Engineer: This site on the Escherichia coli PanD regulatory factor mixes acidic side chains with a tryptophan and small nonpolar residues along its strands, beside loops that offer a glutamine and backbone groups. An antibody Fv has to cover the greasy parts without leaving the polar ones short of partners.

The target sequence is: MKLTIIRLEKFSDQDRIDLQKIWPEYSPSSLQVDDNHRIYAARFNERLLAAVRVTLSGTEGALDSLRVREVTRRRGVGQYLLEEVLRNNPGVSCWWMADAGVEDRGVMTAFMQALGFTAQQGGWEKC

The starting Fv is: VH: QVQLVQSGAEVKKPGSSVKVSCKASGGNISNYVIHWVRQAPGQGLEWMGGITVASGTADYNQRFKGRVTITADESTSTAYMELSSLRSEDTAVYYCARTNLYNGYLLAMDYWGQGTLVTVSS VL: DIVMTQTPLSLSVTPGQPASISCRSSQSDPKGNLTRKLHWYLQKPGQSPQLLIYFASRRFSGVPDRFSGSGSGTDFTLKISRVEAEDVGVYYCMQSLQLPHTFGQGTKLEIK

A model of the two together, with the target as the first chain:
Amino acid sequence: MKLTIIRLEKFSDQDRIDLQKIWPEYSPSSLQVDDNHRIYAARFNERLLAAVRVTLSGTEGALDSLRVREVTRRRGVGQYLLEEVLRNNPGVSCWWMADAGVEDRGVMTAFMQALGFTAQQGGWEKC
Amino acid sequence: QVQLVQSGAEVKKPGSSVKVSCKASGGNISNYVIHWVRQAPGQGLEWMGGITVASGTADYNQRFKGRVTITADESTSTAYMELSSLRSEDTAVYYCARTNLYNGYLLAMDYWGQGTLVTVSS
Amino acid sequence: DIVMTQTPLSLSVTPGQPASISCRSSQSDPKGNLTRKLHWYLQKPGQSPQLLIYFASRRFSGVPDRFSGSGSGTDFTLKISRVEAEDVGVYYCMQSLQLPHTFGQGTKLEIK
């Protein structure tokens, strides 16, 4: 496995192309990136396969826009991405992921529970 | 700024239903949970349920046990609460309120509608 | 259901004096999760409730700094350092830890 989880602080030309495929609804230039607004991505063979946005506020972290590209059939890319996000942000005591219209809430709940999250009204939380 | 504007007061007979609307203006309702909270005359606040608009998932206080239905229409930025099989003890002011989901592990109800009085009498 | 018990239920305060309102949860909270799920609202006469404090201690936008919240475990307190005439109304704590969300009975604040 040559999968690496990285924090995108600057976007290469290839990163912009890959992010556009992961998130067709966002312009790469509209994405806020600073110490409290972070983008983590899964990289394989110089290409981004998945991404998630992280917003930090004190000891709280919010996850949104978790997306794995359809072209990958690698199981566990999303899980590995979130595991590394949590590991790389040890100062966060509570994590939240909003349910912004997932296709299968039961499947997403099982996925989030494997990461130690608990279902709540409107999303999943890990404290 | 998002404002929540509710439909007007209603007078209902026992056994009927009421449907109260809650329209968000100035914003995108899809970023919120819309809650419904009622207050009987001279009494405190009671959470009835809420809908996570982006997912369409509704959660209910089981005290109402199938009498309440909460829905949302994203195209009109409007949430609805329908209470069926009305009784005189359902006479109350019904509020909608929102919780922001983004940056927003804020599970409090930060903005409230003006309230809708529903009176149930014979 | 989690029962939130407020004390006192009524409070009469001279302007400029402090006020303190307690809120207690019926359910033990050994992991301290309720602190992030405990909120305070004010309902002024004839108005809708408005958020004052969230996460037990964080002031909502536009709330004066004379309002503060504290507490942990099952016991929480709202304090007003110097009560003003505009602070009249009913104060409610609310838990969002479990469904159904539940409010305390309310504490009516009046001016002497």

How do they meet?

Analyst: Nothing here is measured in a lab; both the structures and the verdict on each substitution are computed. Numbering runs sequentially along each chain. Binder residues carry VH or VL, and unlabelled residues belong to the target.

At the start, CDR-H3 lies across Trp96 and Ala98, while CDR-H2 meets Asp99, Ala100 and Gly122. VL Arg36 and VL Arg58 form salt bridges with Glu60, and VL Lys37 pairs with Glu125. Gln121, in a loop, rests against VH Val33 and hydrogen-bonds to VL His101.

Engineer: What does VH Leu101→Ile + VH Tyr105→Phe + VL Lys37→Arg do?

Analyst: It ranks worse, so the start remains the parent sequence. In CDR-H3, VH Ile101 keeps the leucine's backbone hydrogen bond to Trp96, but VH Phe105 shifts off that tryptophan toward Gly61 and Cys94. VL Arg37, in CDR-L1, still pairs with Glu125. Reduced cover on Trp96 may contribute, though no substitution is isolated.

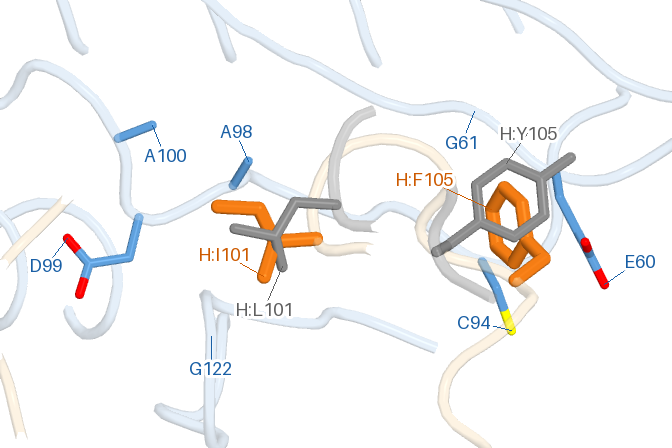
VH Leu101→Ile + VH Tyr105→Phe near Glu60, Cys94 and Ala98, with old side chains gray, new ones orange and target residues blue. Only one of the repeated predictions is pictured each time, with dashes for its possible hydrogen bonds; the text counts only contacts that most of the models share.

Engineer: And VH Leu101→Val + VL Lys37→Asn + VL Phe55→Asn?

Analyst: Computed binding goes down. The valine retains the leucine's contacts, but VL Asn37 offers Glu125 a neutral hydrogen bond in place of a salt bridge. VL position 55, in CDR-L2, only grazes Glu60 either way, while VL Arg58 loses its bridge there. Poorer charge pairing is a plausible cause.

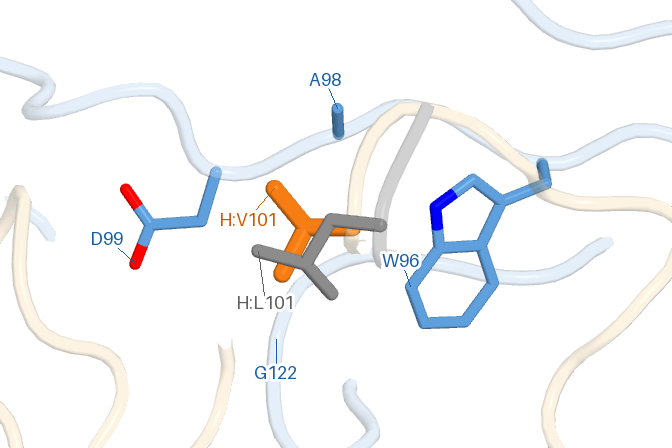
VH Leu101→Val beside Trp96, Ala98 and Gly122.

Engineer: How about VH Leu101→Asn + VH Tyr105→Lys + VL Leu99→Tyr?

Analyst: This variant ranks far worse. It has no reliable modelled placement, so its contacts cannot be read. The CDR-H3 side chains that covered Ala98 and Trp96 become polar or charged, which may undermine the nonpolar patch. The bulkier CDR-L3 residue near Gln121 could also matter.

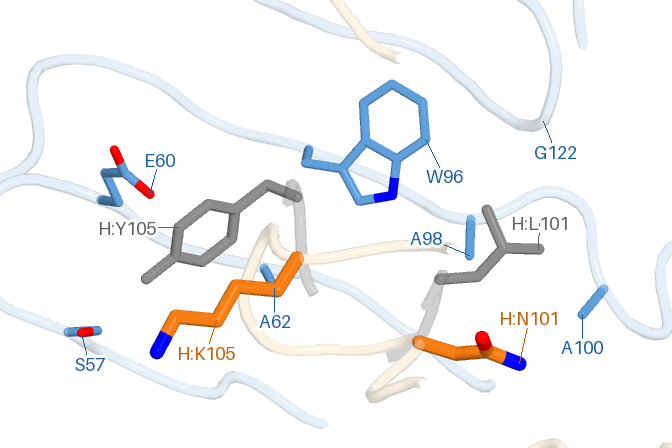
VH Leu101→Asn + VH Tyr105→Lys with Glu60, Trp96 and Ala98.

Engineer: What happens with VH Ala54→Gln + VH Tyr105→Val + VL Phe55→Tyr?

Analyst: It is a poorer predicted binder. VH Gln54 touches Ala100 as the alanine does, but the short VH Val105 keeps Glu60 without reaching Trp96. VL Tyr55 finds no lasting partner, and the bridge from VL Arg58 to Glu60 disappears. Either loss could contribute.

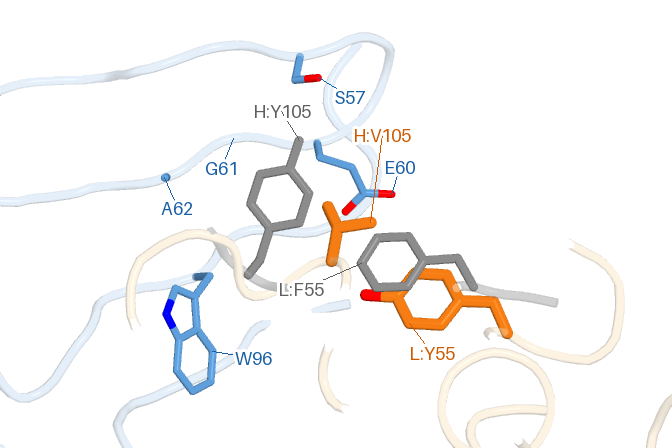
VH Tyr105→Val + VL Phe55→Tyr near Glu60 and Trp96.

Engineer: What about VL His101→Tyr alone?

Analyst: The ranking is essentially unchanged. This CDR-L3 position gives up its hydrogen bond to Gln121, while VH His35 and the backbone of VH Gly50 pick up bonds to that glutamine, perhaps compensating. The parent sequence keeps histidine.

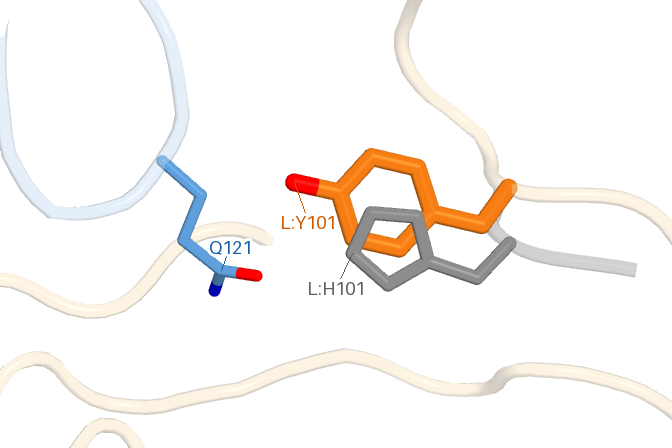
VL His101→Tyr beside Gln121.

Engineer: And VH Leu101→Asn alone?

Analyst: Computed binding drops. The asparagine still touches Ala98 and bonds to the Gly122 backbone, but its own backbone no longer bonds to Trp96. VL Arg58 also releases Glu60. Since leucine, isoleucine and valine all preserve the Trp96 bond, an aliphatic side chain probably helps seat the loop against the strand.

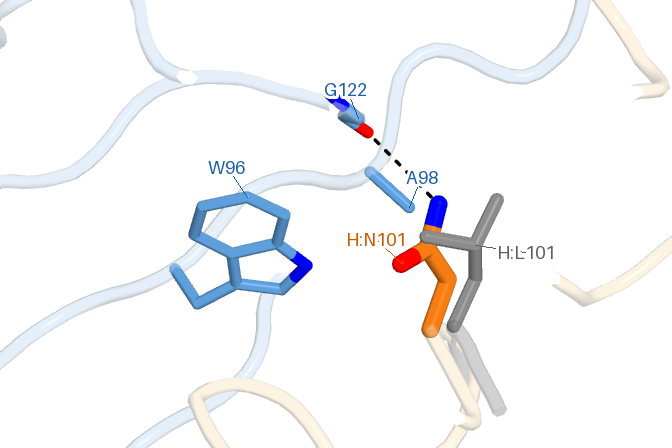
VH Leu101→Asn among Trp96, Ala98 and Gly122.

Engineer: How does VH Ser30→Arg + VH Leu101→Ile + VL His101→Tyr fare?

Analyst: It ranks better and becomes the parent sequence. In CDR-H1, where serine has no stable contact, the long VH Arg30 reaches the Ala100 backbone with a hydrogen bond. VH Ile101 preserves the leucine's contacts, and VL Tyr101 now both bonds to Gln121 and lies against it. VH Thr52 adds a bond to the Gly122 backbone. A fuller grip on these loops may explain the gain, but the credit belongs to the set.

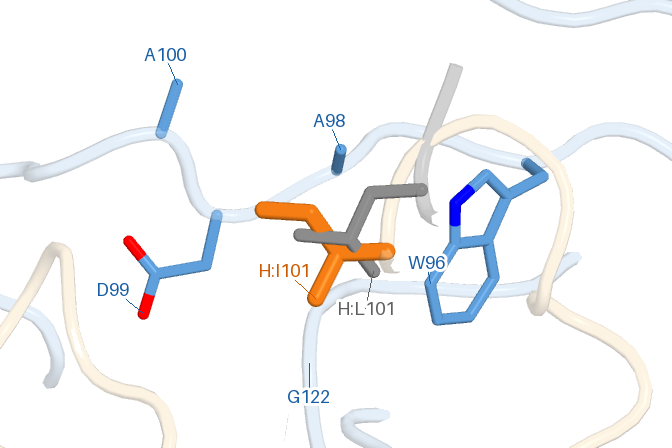
VH Leu101→Ile beside Trp96, Ala98 and Gly122.

Engineer: What does VH Trp47→Tyr do?

Analyst: Computed binding goes up slightly, and the substitution is carried forward. The framework tryptophan only brushes Gln121, whereas tyrosine hydrogen-bonds to it, a natural pairing of hydroxyl and amide. VH Gly50 loses its backbone bond to the same glutamine, which may limit the benefit.

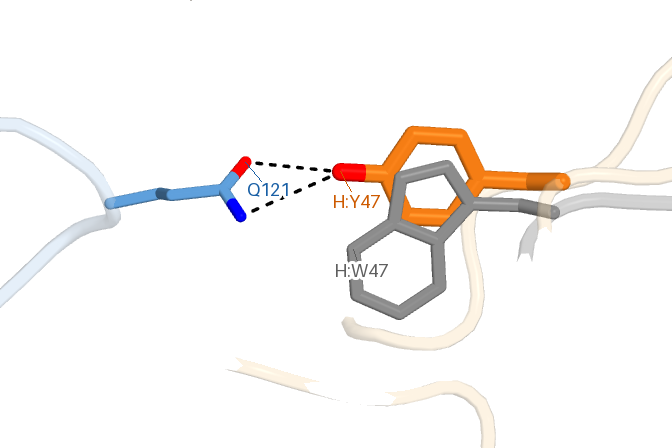
VH Trp47→Tyr beside Gln121.

Engineer: And VH Tyr47→Trp + VH Ala54→Ser + VH Leu106→Ile?

Analyst: It ranks level with the parent sequence and is not kept. The serine, in CDR-H2, adds a hydrogen bond to the Asp99 backbone while staying against Ala100. Meanwhile VH position 47 loses its bond to Gln121, and VH position 106 leaves Trp96. Gains and losses may cancel.

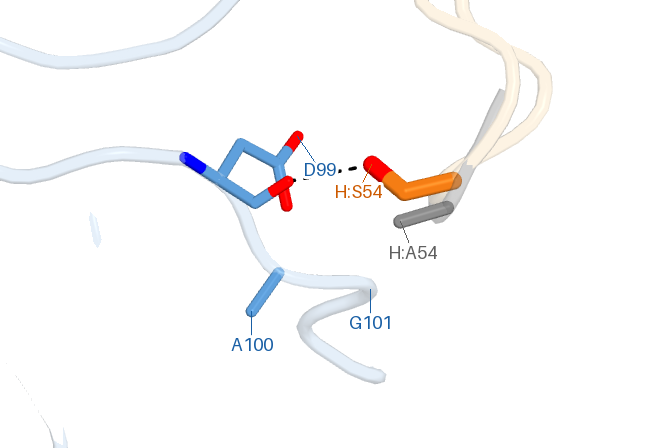
VH Ala54→Ser near Asp99, Ala100 and Gly101.

Engineer: What about VH Ala54→Ser + VH Tyr102→Met + VH Leu106→Gly?

Analyst: Computed binding holds steady, and the parent sequence stays. The serine again bonds to the Asp99 backbone. In CDR-H3, methionine meets Asp64 instead of the tyrosine's partner, Ala98, and glycine gives up the leucine's contact with Trp96. That contact seems dispensable in this combination.

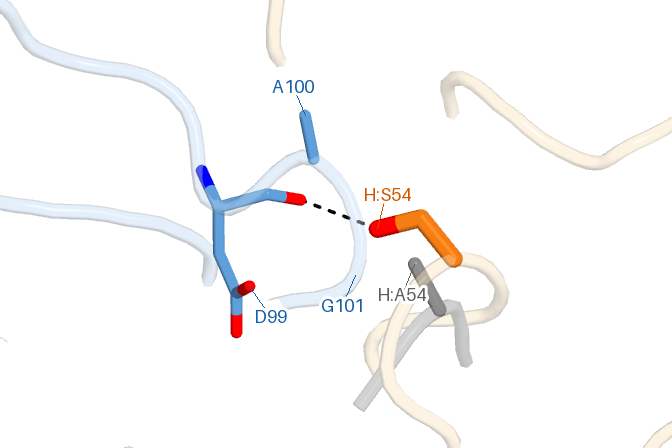
VH Ala54→Ser with Asp99, Ala100 and Gly101.

Engineer: How does VH Arg30→Tyr + VH Ser55→Asp + VH Ile101→Val compare?

Analyst: It ranks about the same and is set aside. VH Tyr30 lacks the arginine's bond to Ala100. VH Asp55 replaces a hydrogen bond to Asp99 with a close approach of negative charges, but gains a salt bridge to Arg105 on a target helix, possibly offsetting the cost. The valine maintains the backbone bond to Trp96.

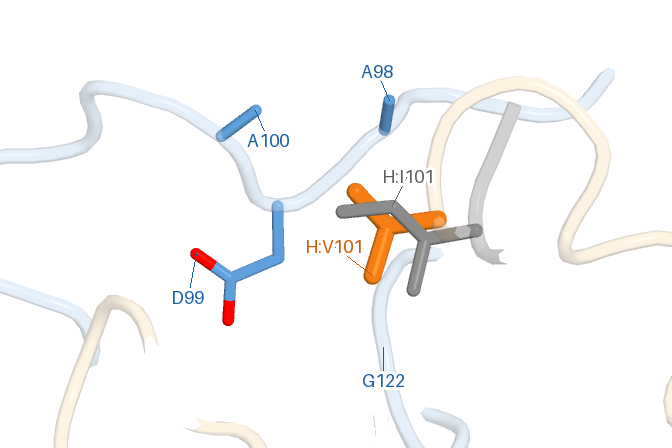
VH Ile101→Val near Ala98 and Gly122.

Engineer: And VH Tyr102→Phe + VL Lys37→Arg + VL Tyr101→Asp?

Analyst: That is a slightly poorer predicted binder. The phenylalanine stays on Ala98, and the arginine preserves the Glu125 bridge. VL Asp101, however, scarcely reaches Gln121, losing the tyrosine's bond and ring contact, and VH Val33 leaves it too. A looser hold on that glutamine may be responsible.

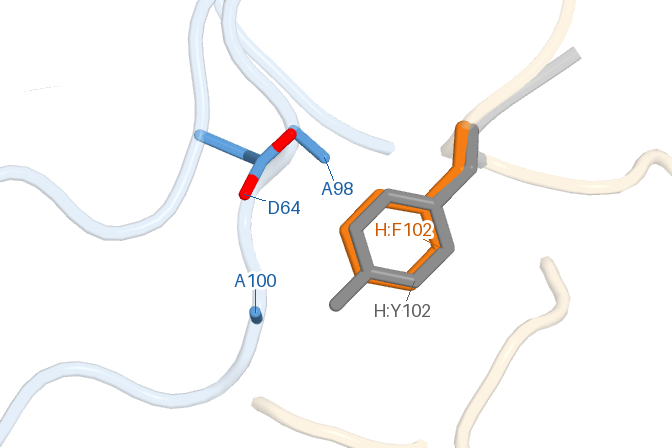
VH Tyr102→Phe near Asp64, Ala98 and Ala100.

Engineer: What comes of VH Asn100→Asp + VH Tyr105→Phe + VL Lys37→Arg?

Analyst: There is no clear change in rank, so none is retained. VH position 100 makes no consistent contact in either form. VH Phe105 settles against Glu60, Cys94 and Trp96, where this parent's tyrosine has no stable partner. VL Arg37 holds Glu125 and VL Arg36 joins it, but VL Arg58 releases Glu60, perhaps evening the balance.

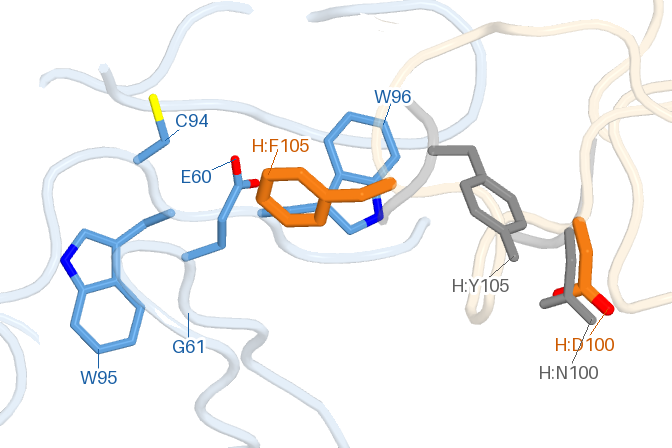
VH Tyr105→Phe + VH Asn100→Asp with Glu60, Cys94 and Trp96.

Engineer: What about VH Ala54→Ser + VH Tyr102→Met + VL Lys37→Arg?

Analyst: Computed binding goes down. The serine makes its Asp99 backbone bond and the arginine pairs with Glu125, while methionine trades Ala98 for Asp64 and VH Thr57 leaves Arg105. The same methionine is tolerated in an earlier variant, so these contacts do not clearly explain the decline.

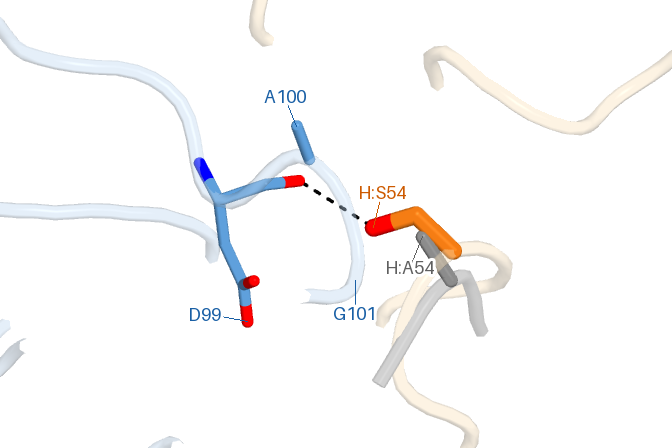
VH Ala54→Ser beside Asp99, Ala100 and Gly101.

Engineer: And VH Gly50→Ser + VH Thr52→Leu + VH Ala54→His?

Analyst: It ranks far worse. The serine gains a hydrogen bond to Gln121, and the histidine bonds to the Asp99 and Gly101 backbones. But leucine, lacking threonine's hydroxyl, loses the Gly122 bond, and the bonds from VH Arg30 to Ala100 and VH Ser55 to Asp99 also vanish. Enlarging these CDR-H2 residues together may disturb a close fit that the new bonds cannot replace.

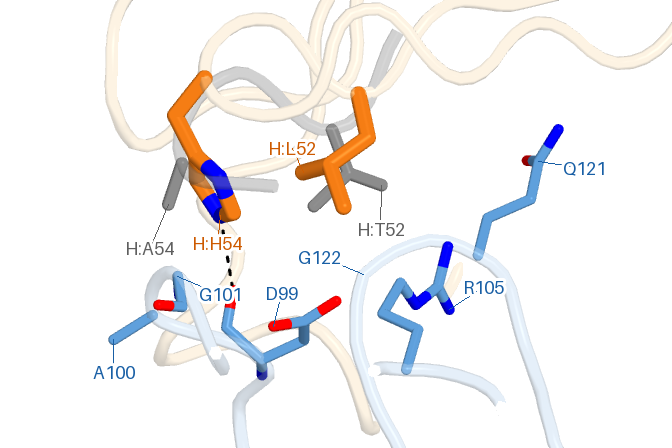
VH Thr52→Leu + VH Ala54→His near Asp99, Ala100 and Gly122.

Engineer: How does VH Ile101→Leu + VL Arg36→Leu + VL Arg58→Lys fare?

Analyst: The result is a poorer predicted binder. VH Leu101 keeps the Trp96 bond, and VL Lys58 still pairs with Glu60. VL Leu36 loses the arginine's Glu60 bridge and Cys94 contact, touching Cys127 instead. Removing positive charge beside an acidic patch is a likely cost, although VH Arg30 and VH Ser55 lose their hydrogen bonds as well.

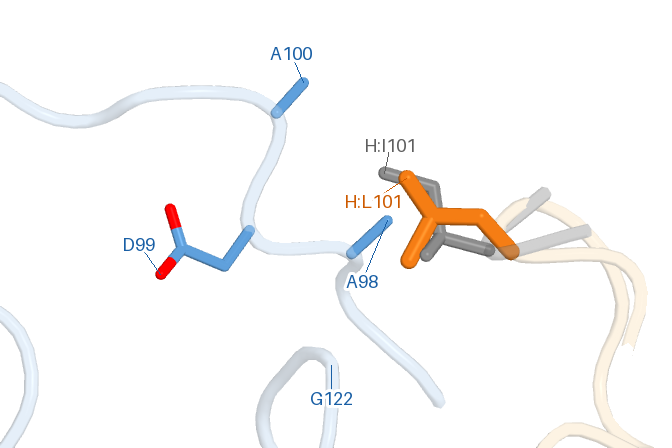
VH Ile101→Leu near Ala98 and Gly122.

Engineer: What happens with VH Ala54→Ser + VH Thr99→Leu + VL Lys37→Arg?

Analyst: Computed binding goes up, making this the parent sequence. The serine adds its Asp99 backbone bond, and VL Arg37 shares Glu125 with VL Arg36. VL Phe55 moves against Glu60 as VL Arg58 lets go. Yet the same serine and arginine rank worse alongside VH Met102. Keeping VH Tyr102 may matter, or VH Leu99 may shape CDR-H3 indirectly. Like the threonine, it has no persistent target contact, so the cause stays open.

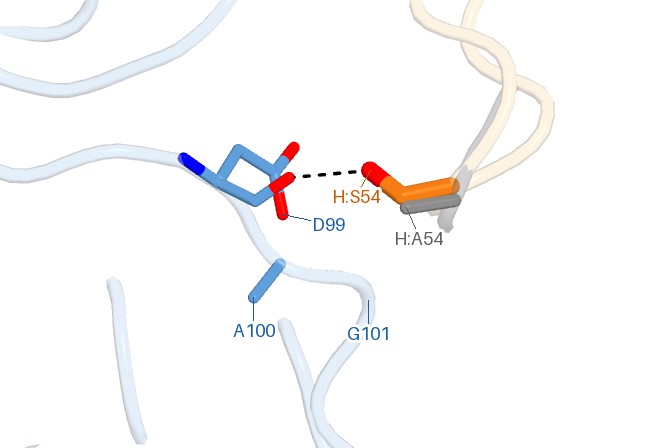
VH Ala54→Ser alongside Asp99, Ala100 and Gly101.

Engineer: And VH Asn28→Ser + VH Gly104→Pro + VH Tyr105→Phe?

Analyst: The ranking hardly moves, and the parent sequence stands. VH position 28 engages the target in neither form. Proline rests against Ala62 and Trp96, where glycine only grazes the latter, while phenylalanine leaves Trp96 for Thr55 and Ser57. Cover on the tryptophan seems simply to change hands.

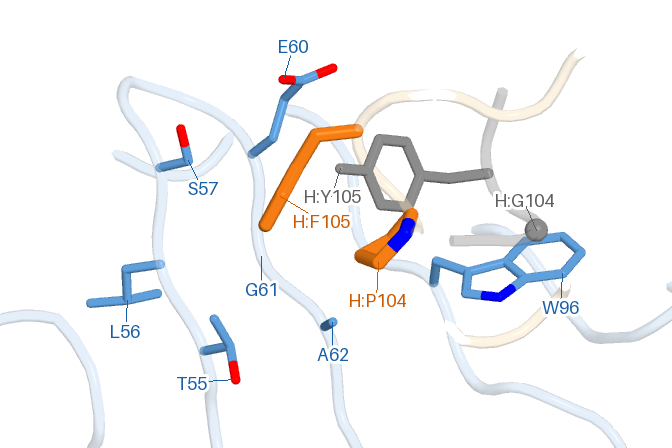
VH Tyr105→Phe + VH Gly104→Pro near Ser57, Glu60 and Trp96, with the old binder overlaid on the new pose.

Engineer: What about VH Tyr102→Phe + VH Gly104→Pro + VH Tyr105→Phe?

Analyst: It is a comparable predicted binder and is not adopted. VH Phe102 keeps Ala98 and exchanges Asp64 for Ala100. The proline again covers Trp96 as VH Phe105 moves toward Thr55 and Ser57. Neither tyrosine hydroxyl appears essential in this setting.

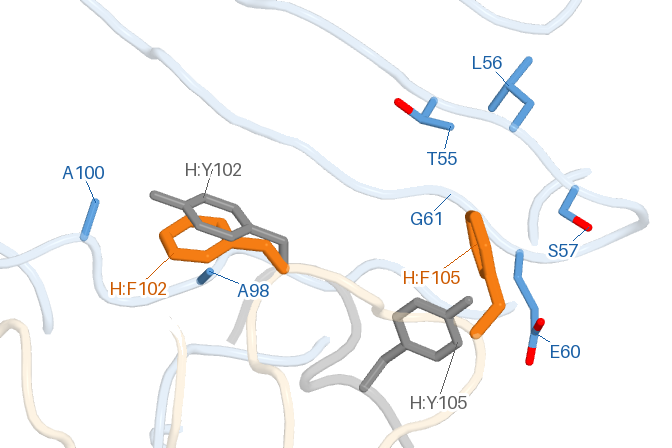
VH Tyr105→Phe + VH Tyr102→Phe near Glu60, Ala98 and Ala100, with the old binder overlaid on the new pose.

Engineer: Which sequence ranks best overall?

Analyst: The one carrying VH Ser30→Arg + VH Trp47→Tyr + VH Ala54→Ser + VH Thr99→Leu + VH Leu101→Ile + VL Lys37→Arg + VL His101→Tyr. It ranks far better than the start, and its interface is predicted with confidence.

Its sequence is: VH: QVQLVQSGAEVKKPGSSVKVSCKASGGNIRNYVIHWVRQAPGQGLEYMGGITVSSGTADYNQRFKGRVTITADESTSTAYMELSSLRSEDTAVYYCARLNIYNGYLLAMDYWGQGTLVTVSS VL: DIVMTQTPLSLSVTPGQPASISCRSSQSDPKGNLTRRLHWYLQKPGQSPQLLIYFASRRFSGVPDRFSGSGSGTDFTLKISRVEAEDVGVYYCMQSLQLPYTFGQGTKLEIK

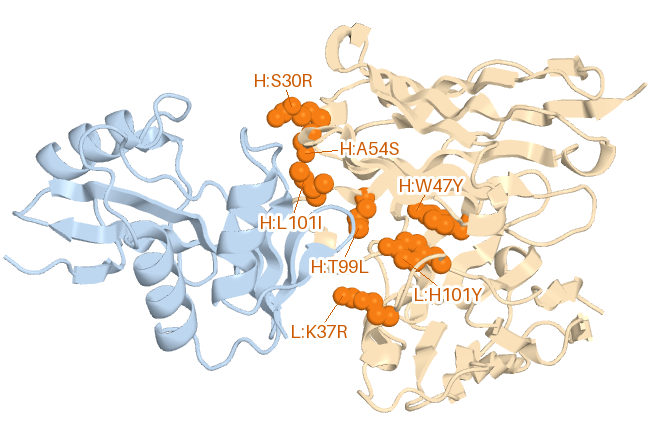
The whole final complex, with the target pale blue, the binder pale orange and side chains that differ from the start as orange spheres.

Engineer: What does this target want from a binder?

Analyst: At the centre, the predictions favor an aliphatic residue at VH 101, lying on Ala98 with its backbone bonded to Trp96. Aromatic rings at VH 102 and VH 105 suit the neighbouring strand surface. For Glu60 and Glu125, they favor positive side chains, with arginines at VL 36 and VL 37 in the best design.

Around the target's loops, they favor well-placed hydrogen bonds. Tyrosines at VH 47 and VL 101 hold Gln121, arginine at VH 30 reaches the Ala100 backbone, and small hydroxyl residues at VH 52, VH 54 and VH 55 meet Gly122 and Asp99. Of the retained substitutions, only VH Trp47→Tyr shows a benefit alone, and a slight one, so the others are supported as combinations.

The predictions disfavor asparagine at VH 101, and also combinations that strip positive charge from CDR-L1, put valine or lysine at VH 105, or crowd CDR-H2 with larger side chains.